# Editing a minibinder against a bacterial uracil-DNA glycosylase

The target is a bacterial type-4 uracil-DNA glycosylase, a repair enzyme that removes uracil from DNA. The binding site lies mainly on two helical stretches of its surface.

Target sequence: MTHHPSPITDSGDRRGEIMSLDWVPLKARVVACTDCPLHAKRNKTVFGVGDEHADWLFVGEGPGADEDAQGEPFVGQAGKLLDNMLAAIQLKRGTNVYIANILKCRPPGNRNPEPREALQCEPYLHRQIELIHPKLIIALGKVAAANLLATDSSVAGMRGRVHQYRGIPLIVTYHPAYLLRNLADKAKAWADLCFAVRTMAGLDPPPGGT

Starting binder: EDEDEDEDGELSASDLDITPEQLEDMKEYLKKNLGMSDKQVKKAFSSKKALRKHLEEIFEKNQ

Predicted complex (target, then binder):
Amino acid sequence: MTHHPSPITDSGDRRGEIMSLDWVPLKARVVACTDCPLHAKRNKTVFGVGDEHADWLFVGEGPGADEDAQGEPFVGQAGKLLDNMLAAIQLKRGTNVYIANILKCRPPGNRNPEPREALQCEPYLHRQIELIHPKLIIALGKVAAANLLATDSSVAGMRGRVHQYRGIPLIVTYHPAYLLRNLADKAKAWADLCFAVRTMAGLDPPPGGT
Amino acid sequence: EDEDEDEDGELSASDLDITPEQLEDMKEYLKKNLGMSDKQVKKAFSSKKALRKHLEEIFEKNQ
Repeated sequence: MTHHPSPITDSGDRRGEIMSLDWVPLKARVVACTDCPLHAKRNKTVFGVGDEHADWLFVGEGPGADEDAQGEPFVGQAGKLLDNMLAAIQLKRGTNVYIANILKCRPPGNRNPEPREALQCEPYLHRQIELIHPKLIIALGKVAAANLLATDSSVAGMRGRVHQYRGIPLIVTYHPAYLLRNLADKAKAWADLCFAVRTMAGLDPPPGGT
Repeated sequence: EDEDEDEDGELSASDLDITPEQLEDMKEYLKKNLGMSDKQVKKAFSSKKALRKHLEEIFEKNQ
């Protein structure tokens, strides 16, 4: 009677186990995760960071070199631009904001994630979203949007609309790494952020008015 | 009095490659969240140079 482990962990109990974890054991499981091939070349996992009760959740693609070295999301050049984008709508990292990625491990050479890698890692983000209960999700770039919405549409095709992830409103904008190379289109990103502010205001209207 | 040229120089949504609704969201943000007057908002969108200055301040150049 010999069990043959899969090259990618595919146990039916894995999702159920992950979805039962609170923050401390969830983080411990992500830190120690070896459940897909990406663990072999990562330095550190990148769990996520921020307010565990945040109204705003920002979701990117995955760790780059700086994130892999430090174990925190969005700490390189793209992360600095993300901090400026947050400030542009009077937000800041750690205060009513949580930041996470589709992937917790850096792909070698910063390649795009393979579908099986994203699929294997997805339960961690799903559980984080349940624990945070955000009012609004901002998907940063096509990889994040495609994985959360299960679609192959472009960022341009998905911007300007309110989507849904498991009943939570979701807005798509460009990834900050793209904007680093395309500064002339900053107006589009700011328009998306202003749209997000208006959408959030409609989700949590001020008390009384008349 | 014609000292002010703001009636013909204001940027359109197509000048910025965005929709009219997106442009309105940007203007409403400036008024509602930053407390700018209608005049101040009109001035911020009066030219590509004026708007570029605001965008640079918002996004802090990474170059």

The binder has 63 residues, so any higher number below belongs to the target. Initially, M26 and Y29 in binder helix 1 join L55, I58 and F59 in helix 3 around the target's W190. Binder residues D17 and D25 form salt bridges with target K188 and R198, respectively.

All structures and outcomes here are computed predictions, untested by experiment. Each variant is made from, and compared with, the best design so far, called the template.

## 1. L34R and L51F

What happens when two leucines become arginine and phenylalanine?

Result: Predicted affinity rises, and this variant becomes the template. In helix 1, L34 only grazes target Q90, whereas R34 hydrogen-bonds to the backbone of A88. In helix 3, F51 reaches target A187, where leucine has no lasting contact. Either edit could account for the gain.

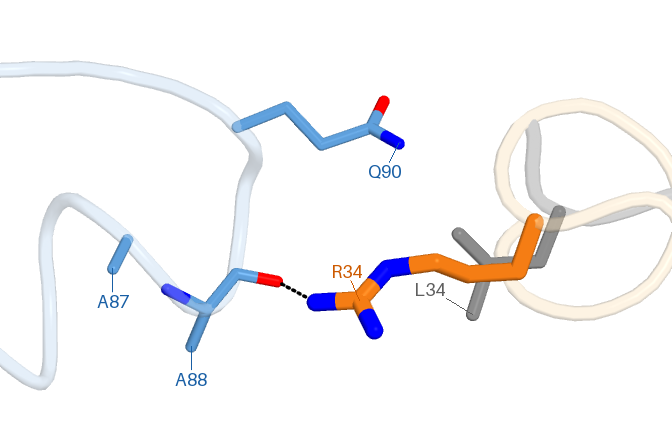
L34R beside target A87, A88 and Q90, with the old side chain gray, the new one orange and target residues blue. Each close-up shows one of several predicted models, with close polar atoms joined by dashes; a bond that most other predictions lack is treated as absent in the text.

## 2. D25E and Y29M

How does helix 1 fare with a longer acid and methionine in place of tyrosine?

Result: Predicted binding is essentially unchanged, so the template stays. E25 touches target R198 without the salt bridge. M29 keeps target C194 and V197 but loses I89, W190 and the hydrogen bond to A88. New hydrogen bonds from binder L16 and Q22 to target R159 and G160 may compensate.

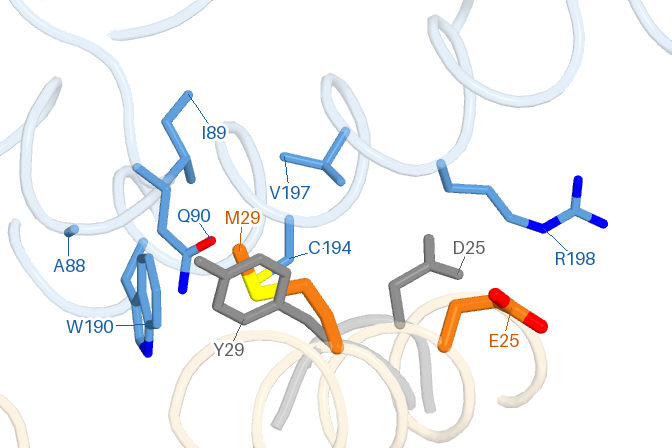
Y29M and D25E near target A88, W190, C194, V197 and R198.

## 3. D25E, M26Q and Y29M

What if M26Q joins those same two edits?

Result: The predicted loss is large. No reliable pose emerges, so new contacts cannot be read. Only M26Q separates this from variant 2, suggesting that a polar amide poorly replaces methionine against target W190, A191 and C194.

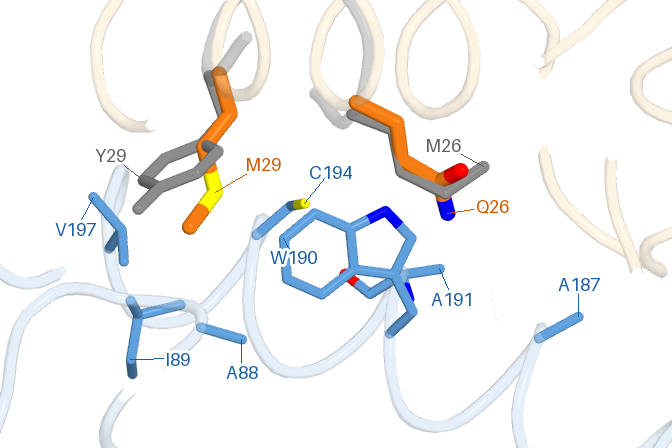
Y29M and M26Q near target A88, W190, A191 and C194.

## 4. L16F and R52F

What do phenylalanines do in the binder's loop and helix 3?

Result: The variant ranks lower. F16 rests against target A187, which leucine only brushes, and F52 touches target L183 just as arginine does. These contacts do not explain the drop.

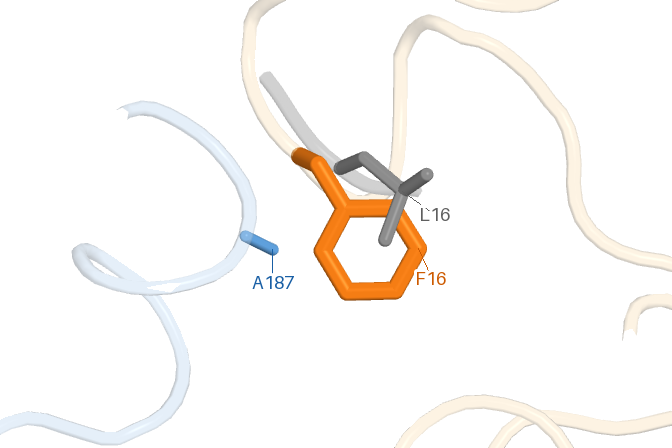
L16F beside target A187.

## 5. Y29T, N33T and R34W

How do two threonines and a tryptophan suit helix 1?

Result: Predicted binding is weaker. T33 and W34 preserve the hydrogen bonds to target Q90 and A88, but little T29 retains only C194 of tyrosine's partners. Its short reach is a plausible cause, though the edits are not separated.

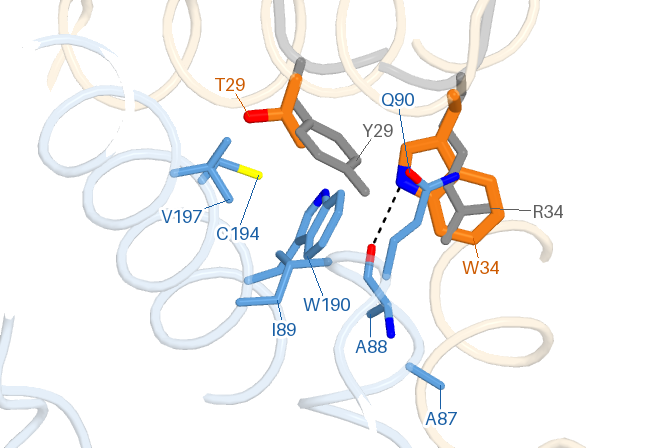
Y29T and R34W near target A88, Q90, W190 and C194.

## 6. I18L, H54L and E56Q

What follows from a loop leucine plus two edits in helix 3?

Result: Predicted affinity rises sharply, giving a new template. Unlike histidine, L54 settles against target W190, and binder L30 joins it. R34 adds a hydrogen bond to the backbone of target A87. L18 keeps target K188 but loses A191, while position 56 has no stable contact before or after. Better nonpolar cover for W190 is a likely explanation, but no edit is isolated.

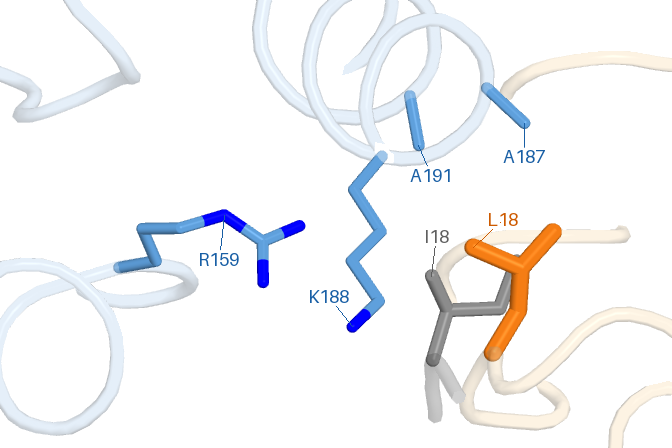
I18L near target R159, A187, K188 and A191.

## 7. Y29I and R34A

What happens when two long helix 1 side chains shrink?

Result: Predicted binding is much weaker. I29 holds target C194 and V197 but gives up A88, I89 and W190. Alanine cannot make arginine's hydrogen bonds to the target backbone at A87 and A88. Releasing that backbone from both positions at once may be especially costly.

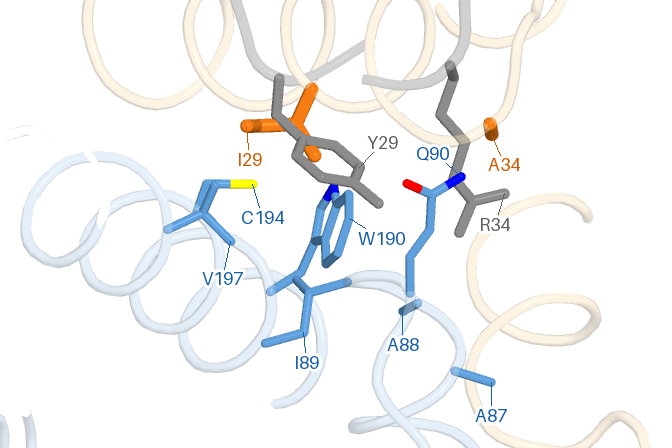
Y29I and R34A near target A87, A88, I89 and W190.

## 8. M26Q and R34L

How does glutamine at 26 combine with the original leucine at 34?

Result: This variant ranks far lower. Q26 still touches target W190 and A191, and even hydrogen-bonds to the backbone of A187. However, L34 loses arginine's hydrogen bonds, and binder L54 leaves W190. One new bond probably cannot repay those losses and the cost of burying an amide.

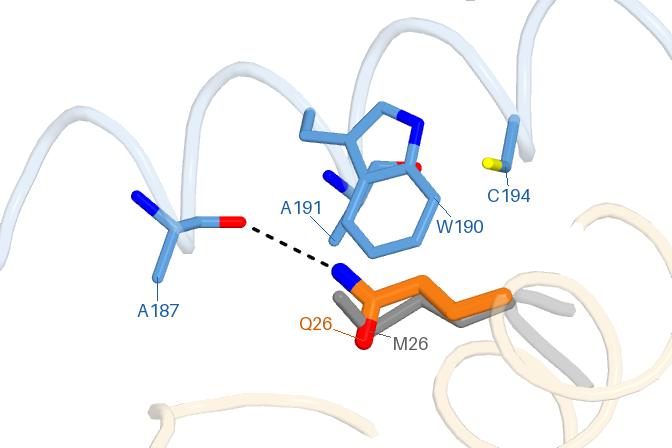
M26Q near target A187, W190, A191 and C194.

## 9. Q22W and N33Y

What if two helix 1 amides become aromatic rings?

Result: The predicted effect is strongly negative. In the template, Q22 touches target A191 and N33 makes a backbone hydrogen bond to Q90. The rings may crowd these spots, but the variant's placement is too uncertain to tell.

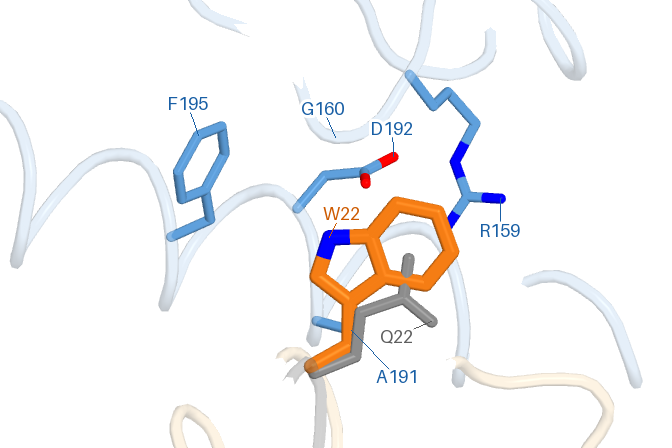
Q22W near target R159, G160, A191, D192 and F195.

## 10. D25E and R34L

What does leucine at 34 do alongside a longer acid at 25?

Result: Predicted affinity falls steeply. E25 keeps the salt bridge to target R198 and adds packing. L34 trades two hydrogen bonds for contact with target W190, which binder L54 loses. R34L, shared with variant 8, is the likelier cause.

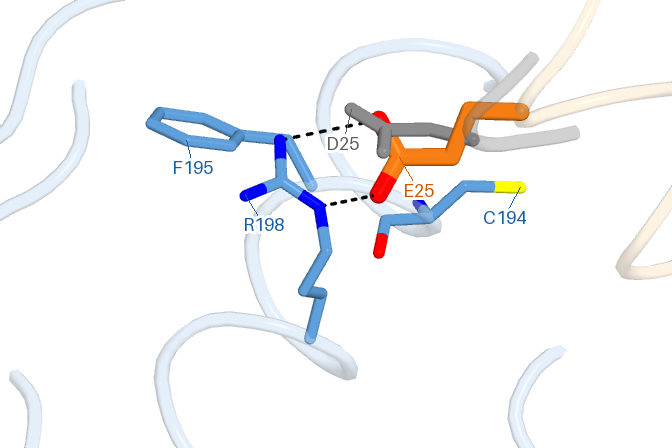
D25E beside target C194, F195 and R198.

## 11. Y29R, L55F and E60D

How does the interface respond to a new charge, a new ring and a shorter acid?

Result: There is a large predicted loss, with no dependable pose. In the template, Y29 and L55 both touch target W190, and E60 pairs with target K186. Charge or extra bulk beside W190 could be responsible.

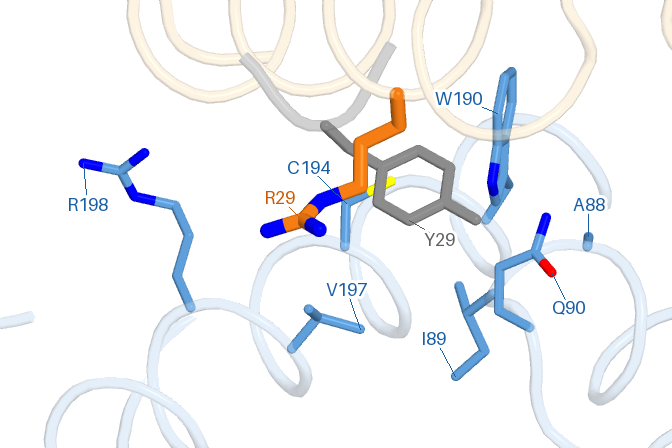
Y29R near target A88, I89, W190, C194 and V197.

## 12. L18G and D25F

What comes of removing a loop side chain and making position 25 aromatic?

Result: Predicted affinity falls. G18 lets go of target K188. F25 lies against target C194, F195 and R198 but cannot form the salt bridge, and binder L54 loses W190. The added packing apparently fails to offset these losses, and glycine may also loosen the loop.

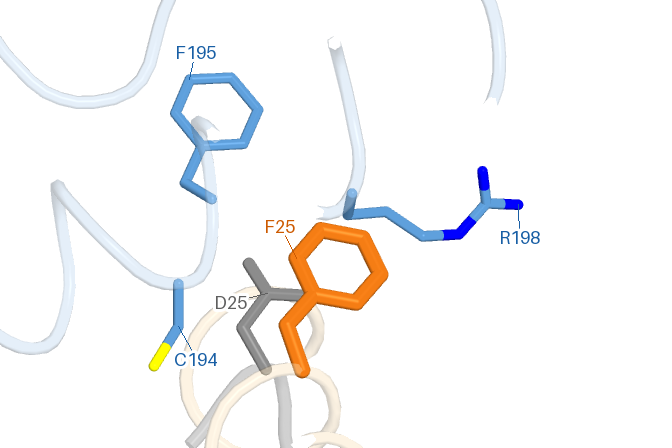
D25F beside target C194, F195 and R198.

## 13. L18M and E60D

What about methionine in the loop and a shorter acid in helix 3?

Result: Predicted binding is stronger, and this becomes the template. Where leucine touches only target K188, flexible M18 spans A187, K188 and A191. D60 gives up the salt bridge to target K186 and just skims N84, which binder F59 now packs against. Methionine's reach may drive the gain, though E60D could contribute.

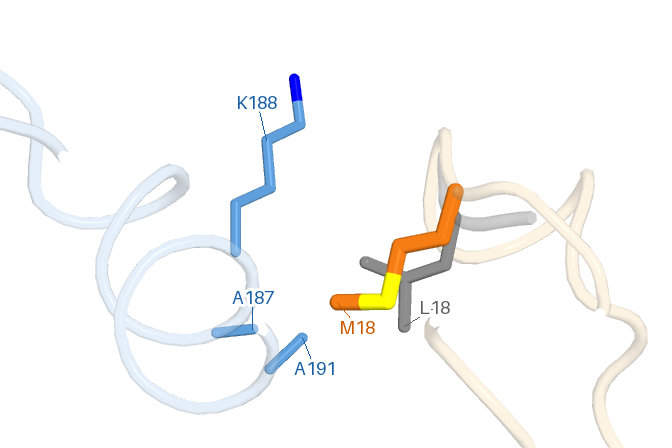
L18M near target A187, K188 and A191.

## 14. M26F and F51Y

What do a ring at 26 and a hydroxyl at 51 change?

Result: The design ranks much lower and cannot be placed reliably. Rigid phenylalanine may not fit methionine's spot against target W190 and A191. Alternatively, tyrosine's hydroxyl may be unwelcome where F51 meets target A187.

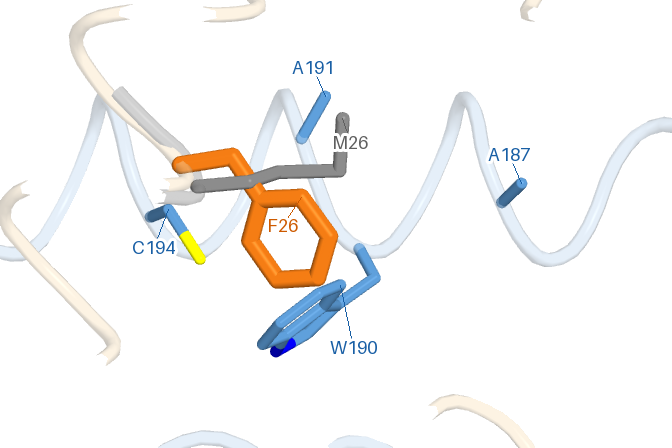
M26F, laid onto the earlier design's pose, near target A187, W190, A191 and C194.

## 15. N33L and F51Y

How does the same tyrosine fare with leucine at 33?

Result: Predicted binding is far weaker, again without a trustworthy pose. N33L might disturb the backbone hydrogen bond to target Q90. F51Y is suspect because variant 14 shares it, but it is never tested alone.

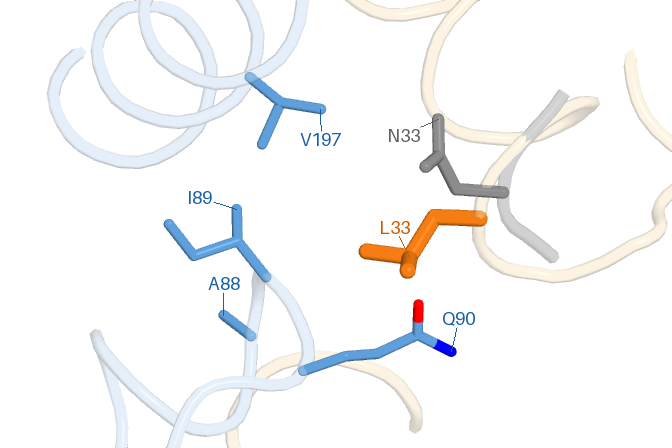
N33L, laid onto the earlier design's pose, near target A88, I89, Q90 and V197.

## The resulting design

Variant 13 is the best overall and ranks far higher than the start. It carries I18M, L34R, L51F, H54L, E56Q and E60D, and its interface is predicted with confidence.

Final binder: EDEDEDEDGELSASDLDMTPEQLEDMKEYLKKNRGMSDKQVKKAFSSKKAFRKLLQEIFDKNQ

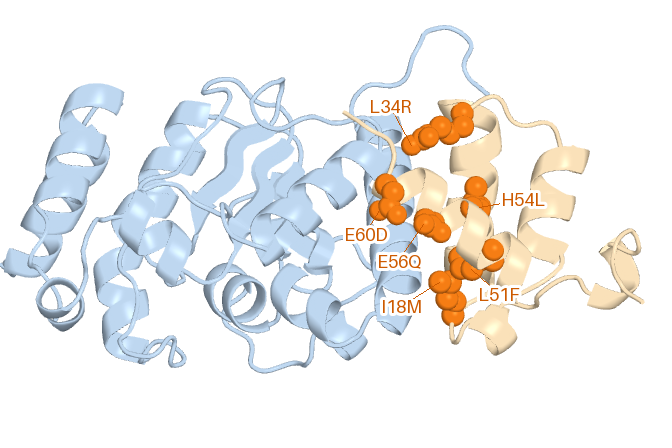
The final complex, with the target pale blue, the binder pale orange and side chains that differ from the start as orange spheres.

## What this target wants

The predictions favor hydrophobic side chains around target W190, supplied by binder M26, Y29, L30, L54, L55, I58 and F59. Beside this core, they favor phenylalanine at 51 against target A187 and a long, flexible methionine at 18.

Among polar contacts, the favored designs use arginine at 34 to hydrogen-bond to the target backbone at A87 and A88. They keep N33 by target Q90, and acids at 17 and 25 facing K188 and R198. The salt bridge to target K186 appears dispensable.

The clearest thing to avoid is glutamine at 26. With less certainty, because the edits come in groups, the predictions also disfavor replacing R34, short or charged side chains at 29, glycine at 18, tyrosine at 51, and new aromatic rings at 22, 26, 33 or 55.